The target is TsaE, a tRNA threonylcarbamoyladenosine biosynthesis protein from Gammaproteobacteria, possibly represented here by a single domain. Its site spans the helical residues Glu94, Glu95, Phe98, Met99, Asp103 and Tyr104, strand residues including Glu73, Pro74, Glu76 and Phe83, and loops carrying Tyr69 and Thr70.

Target sequence: MSYPETSFFANTPEETAILAQDLASAVSAESSTEAVIYLDGDLGAGKTTFSRYFIQSFGHTGSVKSPTYTLVEPYELSEVSIFHFDLYRLADPEELEFMGIRDYFGEGNIALVEWSEKGGQFLASPDLVISIEITSTGRQFSIQAKSAKGARILQNCKCA

Starting sequence of the 92-residue minibinder: MSRVLRRVRSYRELREAALEAFGRPVVIIVLDGVDPEEVLRVVRENPYKDPKSREELIEHLRRIFAKIGIEILKPFPRIDALSVVLRKRERR

All structures and binding effects described here are computed, not measured. Each candidate mutates the incumbent, the best binder so far, and is compared with it.

## Candidate 1: Leu73Arg

With Leu73Arg, predicted binding gets worse. The binder's Leu73, on its second strand, packs against target Phe98, and the mutant cannot be placed reliably. A charged side chain probably suits this aromatic surface less well than leucine. The starting design stays.

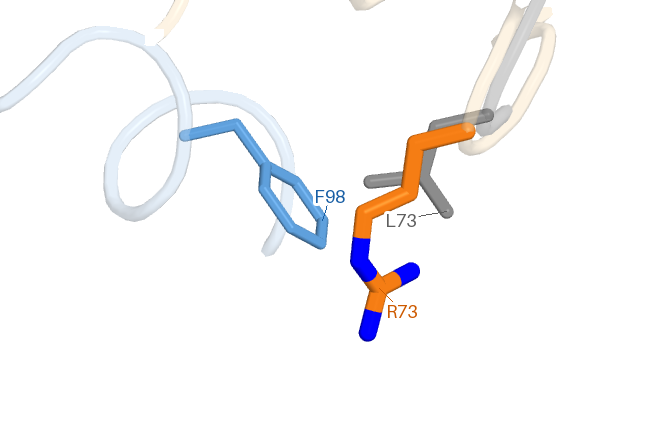
Leu73Arg beside target Phe98, with the old side chain gray, the new one orange and target residues blue. The close-ups each come from a single predicted structure, whose polar contacts are dashed; only those that persist from model to model count as bonds in the text.

## Candidate 2: Leu5Val/Arg12Gln/Leu31Gln

Carrying Leu5Val/Arg12Gln/Leu31Gln, the binder is predicted to be much stronger. In its first helix, Val5 keeps leucine's packing on target Pro74, Glu76 and Phe83. Gln12 replaces a salt bridge to target Glu73 with a hydrogen bond and packs on target Thr70, while binder Arg9 picks up a bridge to Glu73. In a binder loop, Gln31 hydrogen-bonds to the backbone of target Phe98, which leucine only grazed.

No single mutation can take the credit. All three enter the incumbent.

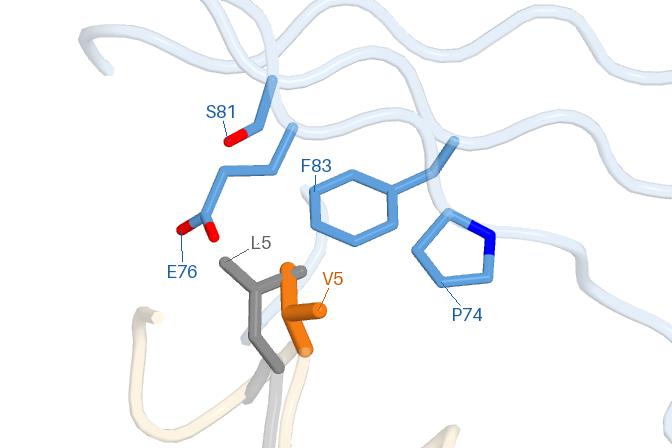
Leu5Val with target Pro74, Glu76, Ser81 and Phe83.

## Candidate 3: Phe76Val

Modelled binding, given Phe76Val, drops sharply. On the binder's second strand, Phe76 lies against target Asp92, Glu94, Glu95 and Phe98; with valine, no dependable pose emerges. Valine is hydrophobic but probably too short to cover that surface.

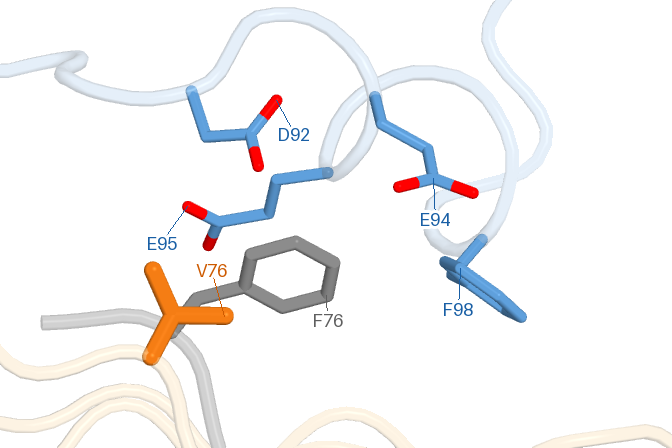
Phe76Val, laid onto the earlier design's pose, with target Asp92, Glu94, Glu95 and Phe98.

## Candidate 4: Phe76Asn

When it comes to Phe76Asn, predicted binding gets much worse. The binder's placement is again uncertain. Neither a small polar side chain nor a small nonpolar one replaces phenylalanine, suggesting that its broad ring matters.

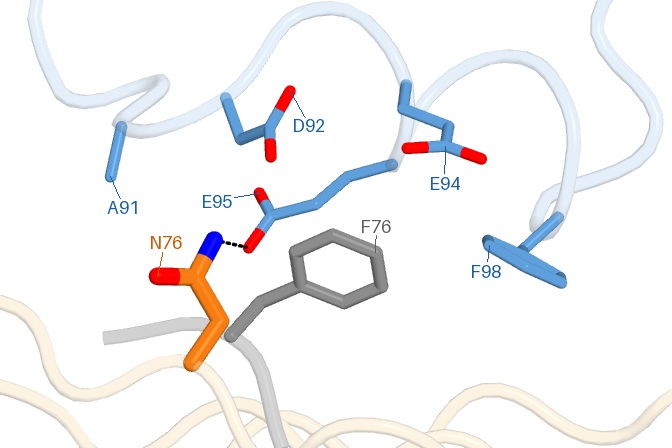
Phe76Asn with target Ala91, Asp92, Glu94, Glu95 and Phe98.

## Candidate 5: Gln12Val

Gln12Val makes for a far weaker binder in the prediction. Valine cannot reproduce glutamine's hydrogen bond to target Glu73 and loses its packing on target Thr70. Binder Arg9 also leaves target Glu73 and Pro74, so Gln12 may help seat this whole stretch of helix.

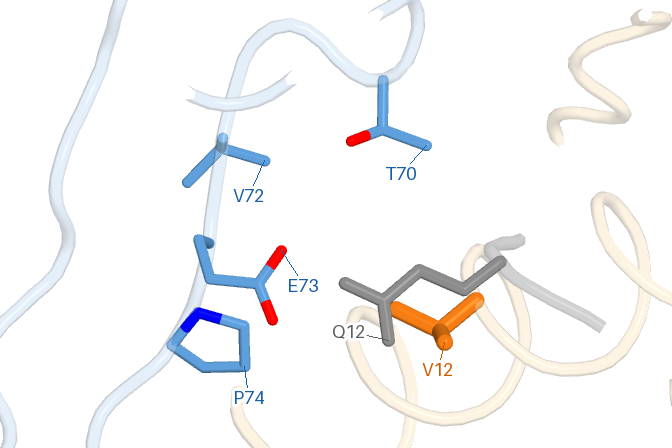
Gln12Val with target Thr70, Val72, Glu73 and Pro74.

## Candidate 6: Val4Ala/Arg7Ala/Gln12Val

Computed binding falls steeply with Val4Ala/Arg7Ala/Gln12Val. In the binder's first helix, Ala4 still packs on target Phe83, Asp103 and Tyr104, but Ala7 gives up arginine's salt bridge to Asp103 and hydrogen bond to the target's Gly100 backbone. Val12 touches target Pro74 but lacks the bond to target Glu73. Since Gln12Val is costly alone, the alanines' share is unknown.

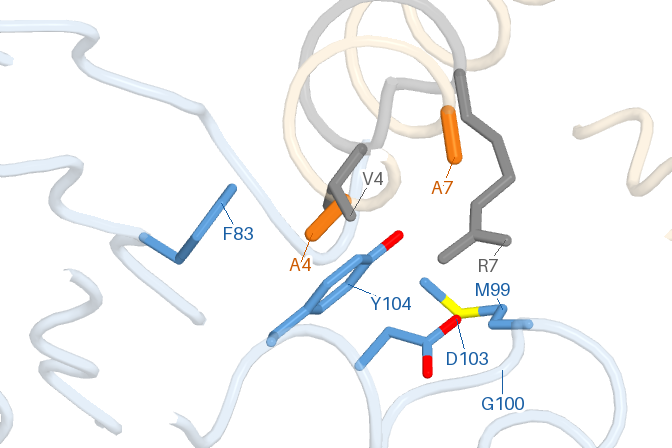
Val4Ala/Arg7Ala with target Phe83, Met99, Gly100, Asp103 and Tyr104.

## Candidate 7: Val85Glu

With Val85Glu, predicted binding gets far worse. Val85, on the binder's third strand, packs on target Phe98, and the mutant has no trustworthy pose. A carboxylate is probably unwelcome against an aromatic ring on an already acidic helix.

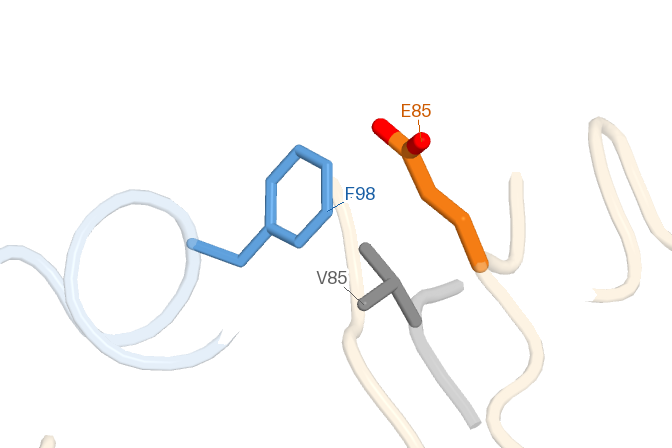
Val85Glu beside target Phe98.

## Candidate 8: Arg15Tyr

Carrying Arg15Tyr, the binder is expected to bind more strongly. Arginine at this first-helix position packs on target Tyr69; tyrosine covers both Tyr69 and Thr70, while binder Gln12 lets go of Thr70. A rigid ring plausibly fits this loop better than a flexible, charged chain. Tyr15 is carried forward.

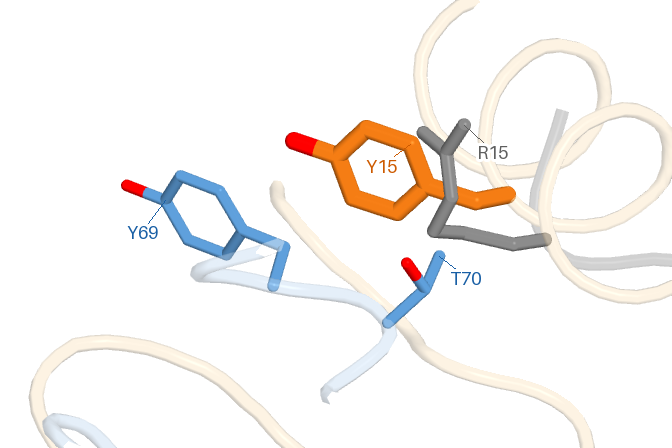
Arg15Tyr with target Tyr69 and Thr70.

## Candidate 9: Gly23Ser

Modelled binding, given Gly23Ser, drops a long way. Neither residue in this binder loop holds a steady target contact, yet binder Tyr15 loses target Thr70, and binder Arg78 and Ile79 lose target Arg89. Glycine may permit a backbone turn that serine disfavors, though the contacts do not establish this.

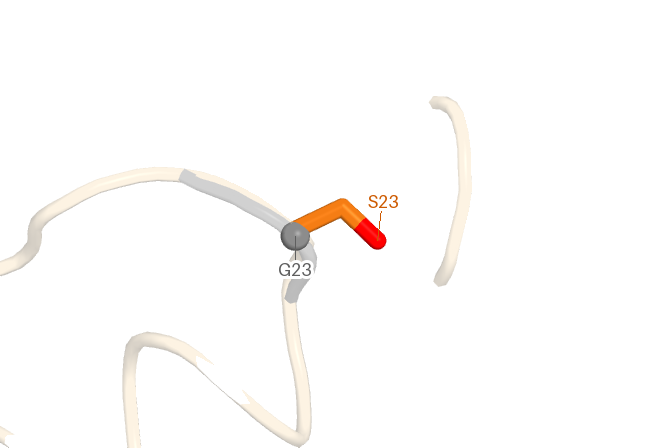
Gly23Ser, with the old binder laid onto the new pose and no target residue close enough to draw.

## Candidate 10: Glu13Arg

When it comes to Glu13Arg, predicted binding improves. Neither side chain at this first-helix position contacts the target steadily. Elsewhere, binder Arg78 shifts its packing from target Arg89 to Ala91, and binder Ile79 loses its backbone hydrogen bonds to Arg89. These contacts do not explain the gain, although added positive charge may suit the acidic site. Arg13 joins the incumbent.

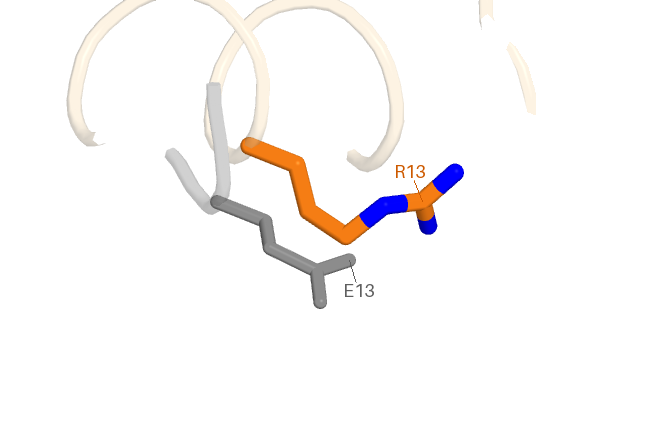
Glu13Arg, with no target residue close enough to draw.

## Candidate 11: Val8Ala/Tyr15Phe/Ser83Gln

Val8Ala/Tyr15Phe/Ser83Gln yields a binder predicted to be much weaker. In the binder's first helix, Ala8 keeps target Pro74 and Tyr104 but no longer reaches Val72, while Phe15 preserves tyrosine's packing. On the third strand, Gln83 packs on target Glu95 where serine hydrogen-bonded to it. Binder Ile29 also loses target Glu95 and Phe98. Helix and sheet both change, so the cause cannot be assigned.

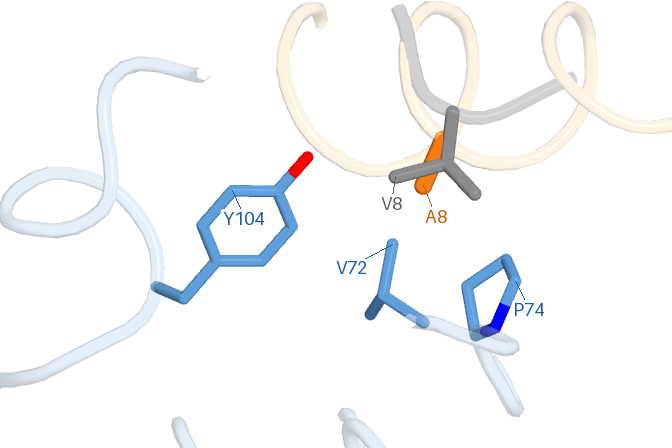
Val8Ala with target Val72, Pro74 and Tyr104.

## Candidate 12: Arg9Glu/Lys74Tyr/Ser83Val

Computed binding falls heavily with Arg9Glu/Lys74Tyr/Ser83Val. Binder Glu9 forfeits the salt bridge to target Glu73. On the binder's second strand, Tyr74 exchanges lysine's bridge to target Glu94 for packing on Phe98, and binder Val83 touches target Glu95 without a hydrogen bond. Each mutation removes a partner for a target carboxylate, a likely joint cause.

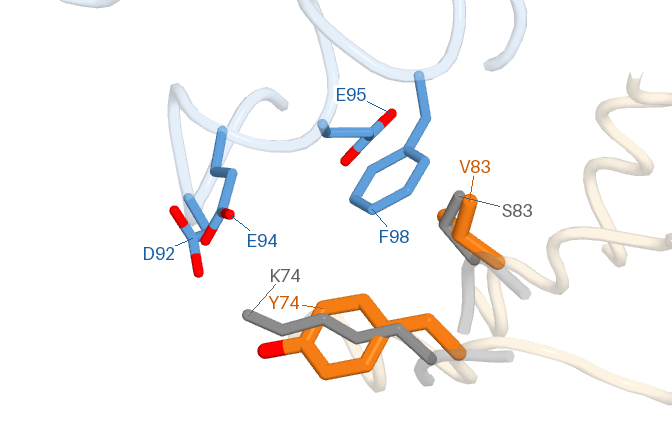
Lys74Tyr/Ser83Val with target Asp92, Glu94, Glu95 and Phe98.

## Candidate 13: Lys74Arg/Ser83Leu/Val85Glu

With Lys74Arg/Ser83Leu/Val85Glu, predicted binding gets much worse. Binder Arg74 retains the bridge to target Glu94 and adds packing on Phe98, but binder Leu83 cannot hydrogen-bond to target Glu95. Binder Glu85 sits against target Phe98, whose backbone loses its bond to binder Gln31. Val85Glu, already costly alone, could account for the result.

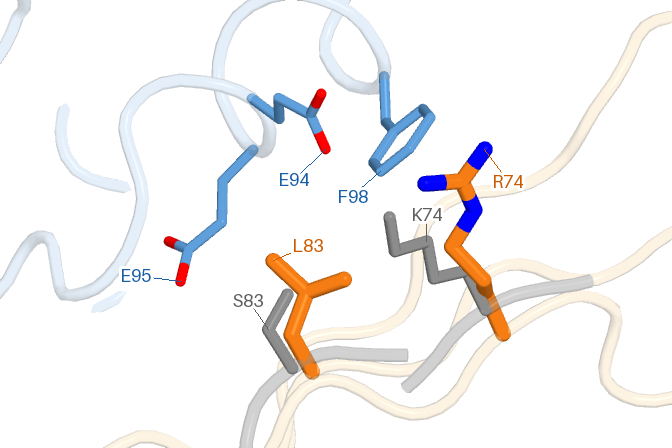
Lys74Arg/Ser83Leu with target Glu94, Glu95 and Phe98.

## Candidate 14: Ser2Arg/Tyr15Gln/Phe76His

Carrying Ser2Arg/Tyr15Gln/Phe76His, the binder is modelled as far weaker. Near its N-terminus, Arg2 keeps the backbone bond to target Glu76 and adds hydrogen bonds to target Ser81 and Asn109. However, binder Gln15 loses target Thr70, and binder His76 retains only target Asp92, leaving Glu94, Glu95 and Phe98. The lost ring packing probably outweighs the new bonds.

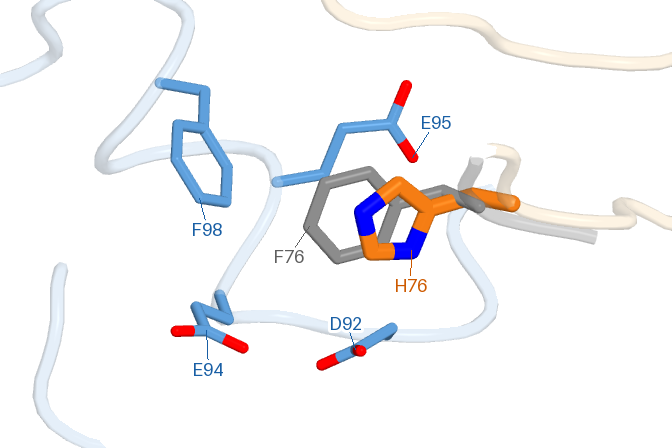
Phe76His with target Asp92, Glu94, Glu95 and Phe98.

## Candidate 15: Ser83Gln

Predicted binding, given Ser83Gln alone, drops. The binder's hydrogen bond from this position to target Glu95 again becomes simple packing, and Ile29, on its first strand, loses target Glu95 and Phe98. Glutamine is polar but perhaps too long to bond here. The loss is milder than in candidate 11, suggesting that Val8Ala, Tyr15Phe or both add to the cost there.

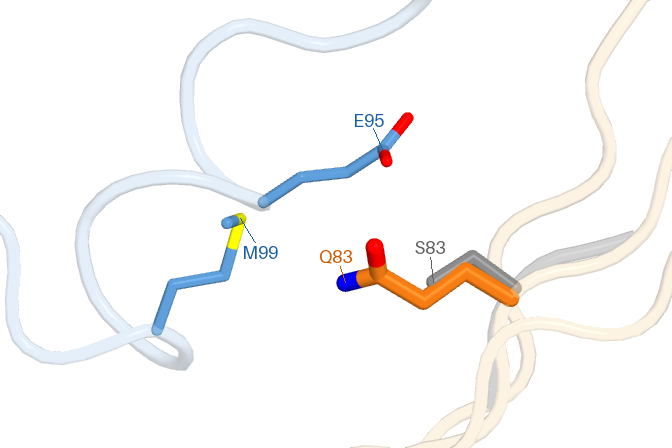
Ser83Gln with target Glu95 and Met99.

## Candidate 16: Arg7Met/Arg78Ala/Val85Ile

When it comes to Arg7Met/Arg78Ala/Val85Ile, computed binding gets far worse. Binder Met7 loses arginine's links to target Asp103 and the Met99 backbone. In a binder loop, Arg78 bridges to target Glu95, hydrogen-bonds to the Tyr69 backbone and packs on Leu71 and Ala91; alanine only touches target Arg89. Binder Ile85 keeps target Phe98. The missing arginines are the likeliest cause, though neither is tested alone.

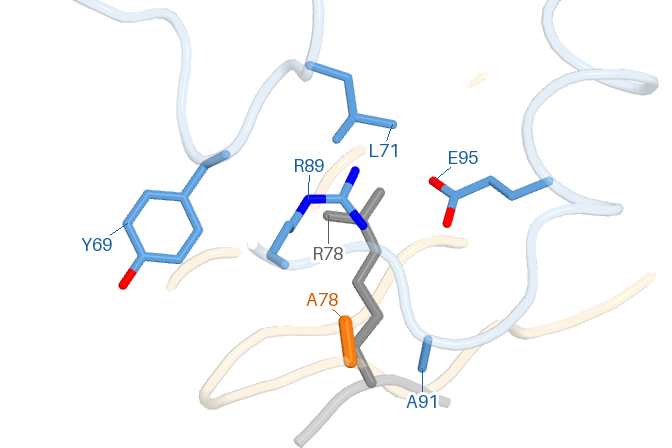
Arg78Ala with target Tyr69, Leu71, Arg89, Ala91 and Glu95.

## Candidate 17: Met1Ile/Arg9Gln/Ile29Lys

Met1Ile/Arg9Gln/Ile29Lys gives a weaker binder in the prediction. The binder's first residue only brushes target Glu76 either way, while its Gln9 loses the bridge to target Glu73. Binder Lys29 keeps target Met99 and bonds to the Thr70 backbone, but abandons Glu95 and Phe98. Binder Asp32 also comes near target Asp103, a possible repulsion. Any of these changes could contribute.

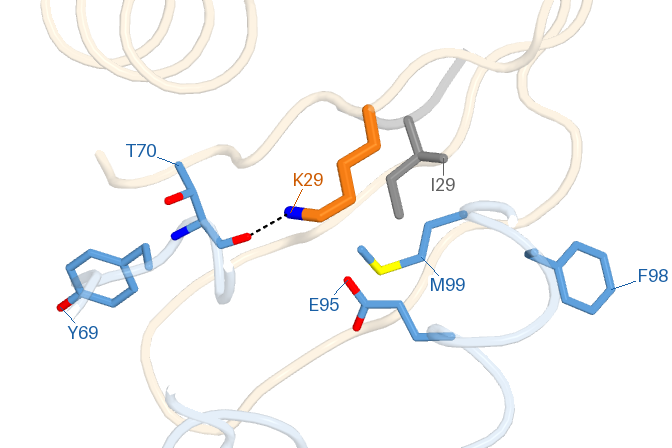
Ile29Lys with target Tyr69, Thr70, Glu95, Phe98 and Met99.

## The resulting design

The best design is candidate 10, carrying Leu5Val/Arg12Gln/Glu13Arg/Arg15Tyr/Leu31Gln. It is predicted to bind far better than the start, with a confidently modelled interface.

Final sequence: MSRVVRRVRSYQRLYEAALEAFGRPVVIIVQDGVDPEEVLRVVRENPYKDPKSREELIEHLRRIFAKIGIEILKPFPRIDALSVVLRKRERR

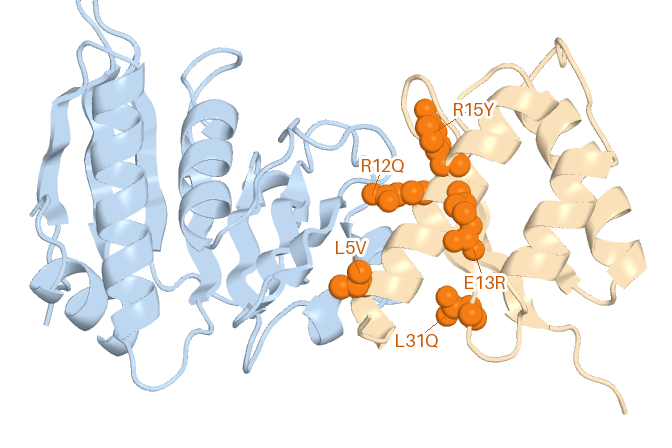
The final complex, with the target pale blue, the binder pale orange and side chains that differ from the start as orange spheres.

## What this target wants

The predictions favor a hydrophobic sheet face against target Phe98, built from binder Phe76, Leu73, Val85 and Ile29, with binder Gln31 bonding to that residue's backbone. They also favor a ring, binder Tyr15, against target Tyr69 and Thr70. Binder valines 4, 5 and 8 cover the patch around target Pro74, Phe83 and Tyr104, though none is tested alone.

The target's carboxylates appear to want hydrogen-bond donors and positive charges. Single mutations support binder Gln12 for target Glu73 and binder Ser83 for target Glu95. Evidence from combined mutations suggests keeping binder Arg7, Arg9, Lys74 and Arg78 opposite target Asp103, Glu73, Glu94 and Glu95, respectively.

The predictions argue against charge at binder positions 73 and 85, smaller side chains at 76, valine at 12 and longer side chains at 83. Away from direct contact, they favor keeping binder Gly23 and choosing arginine over glutamate at position 13.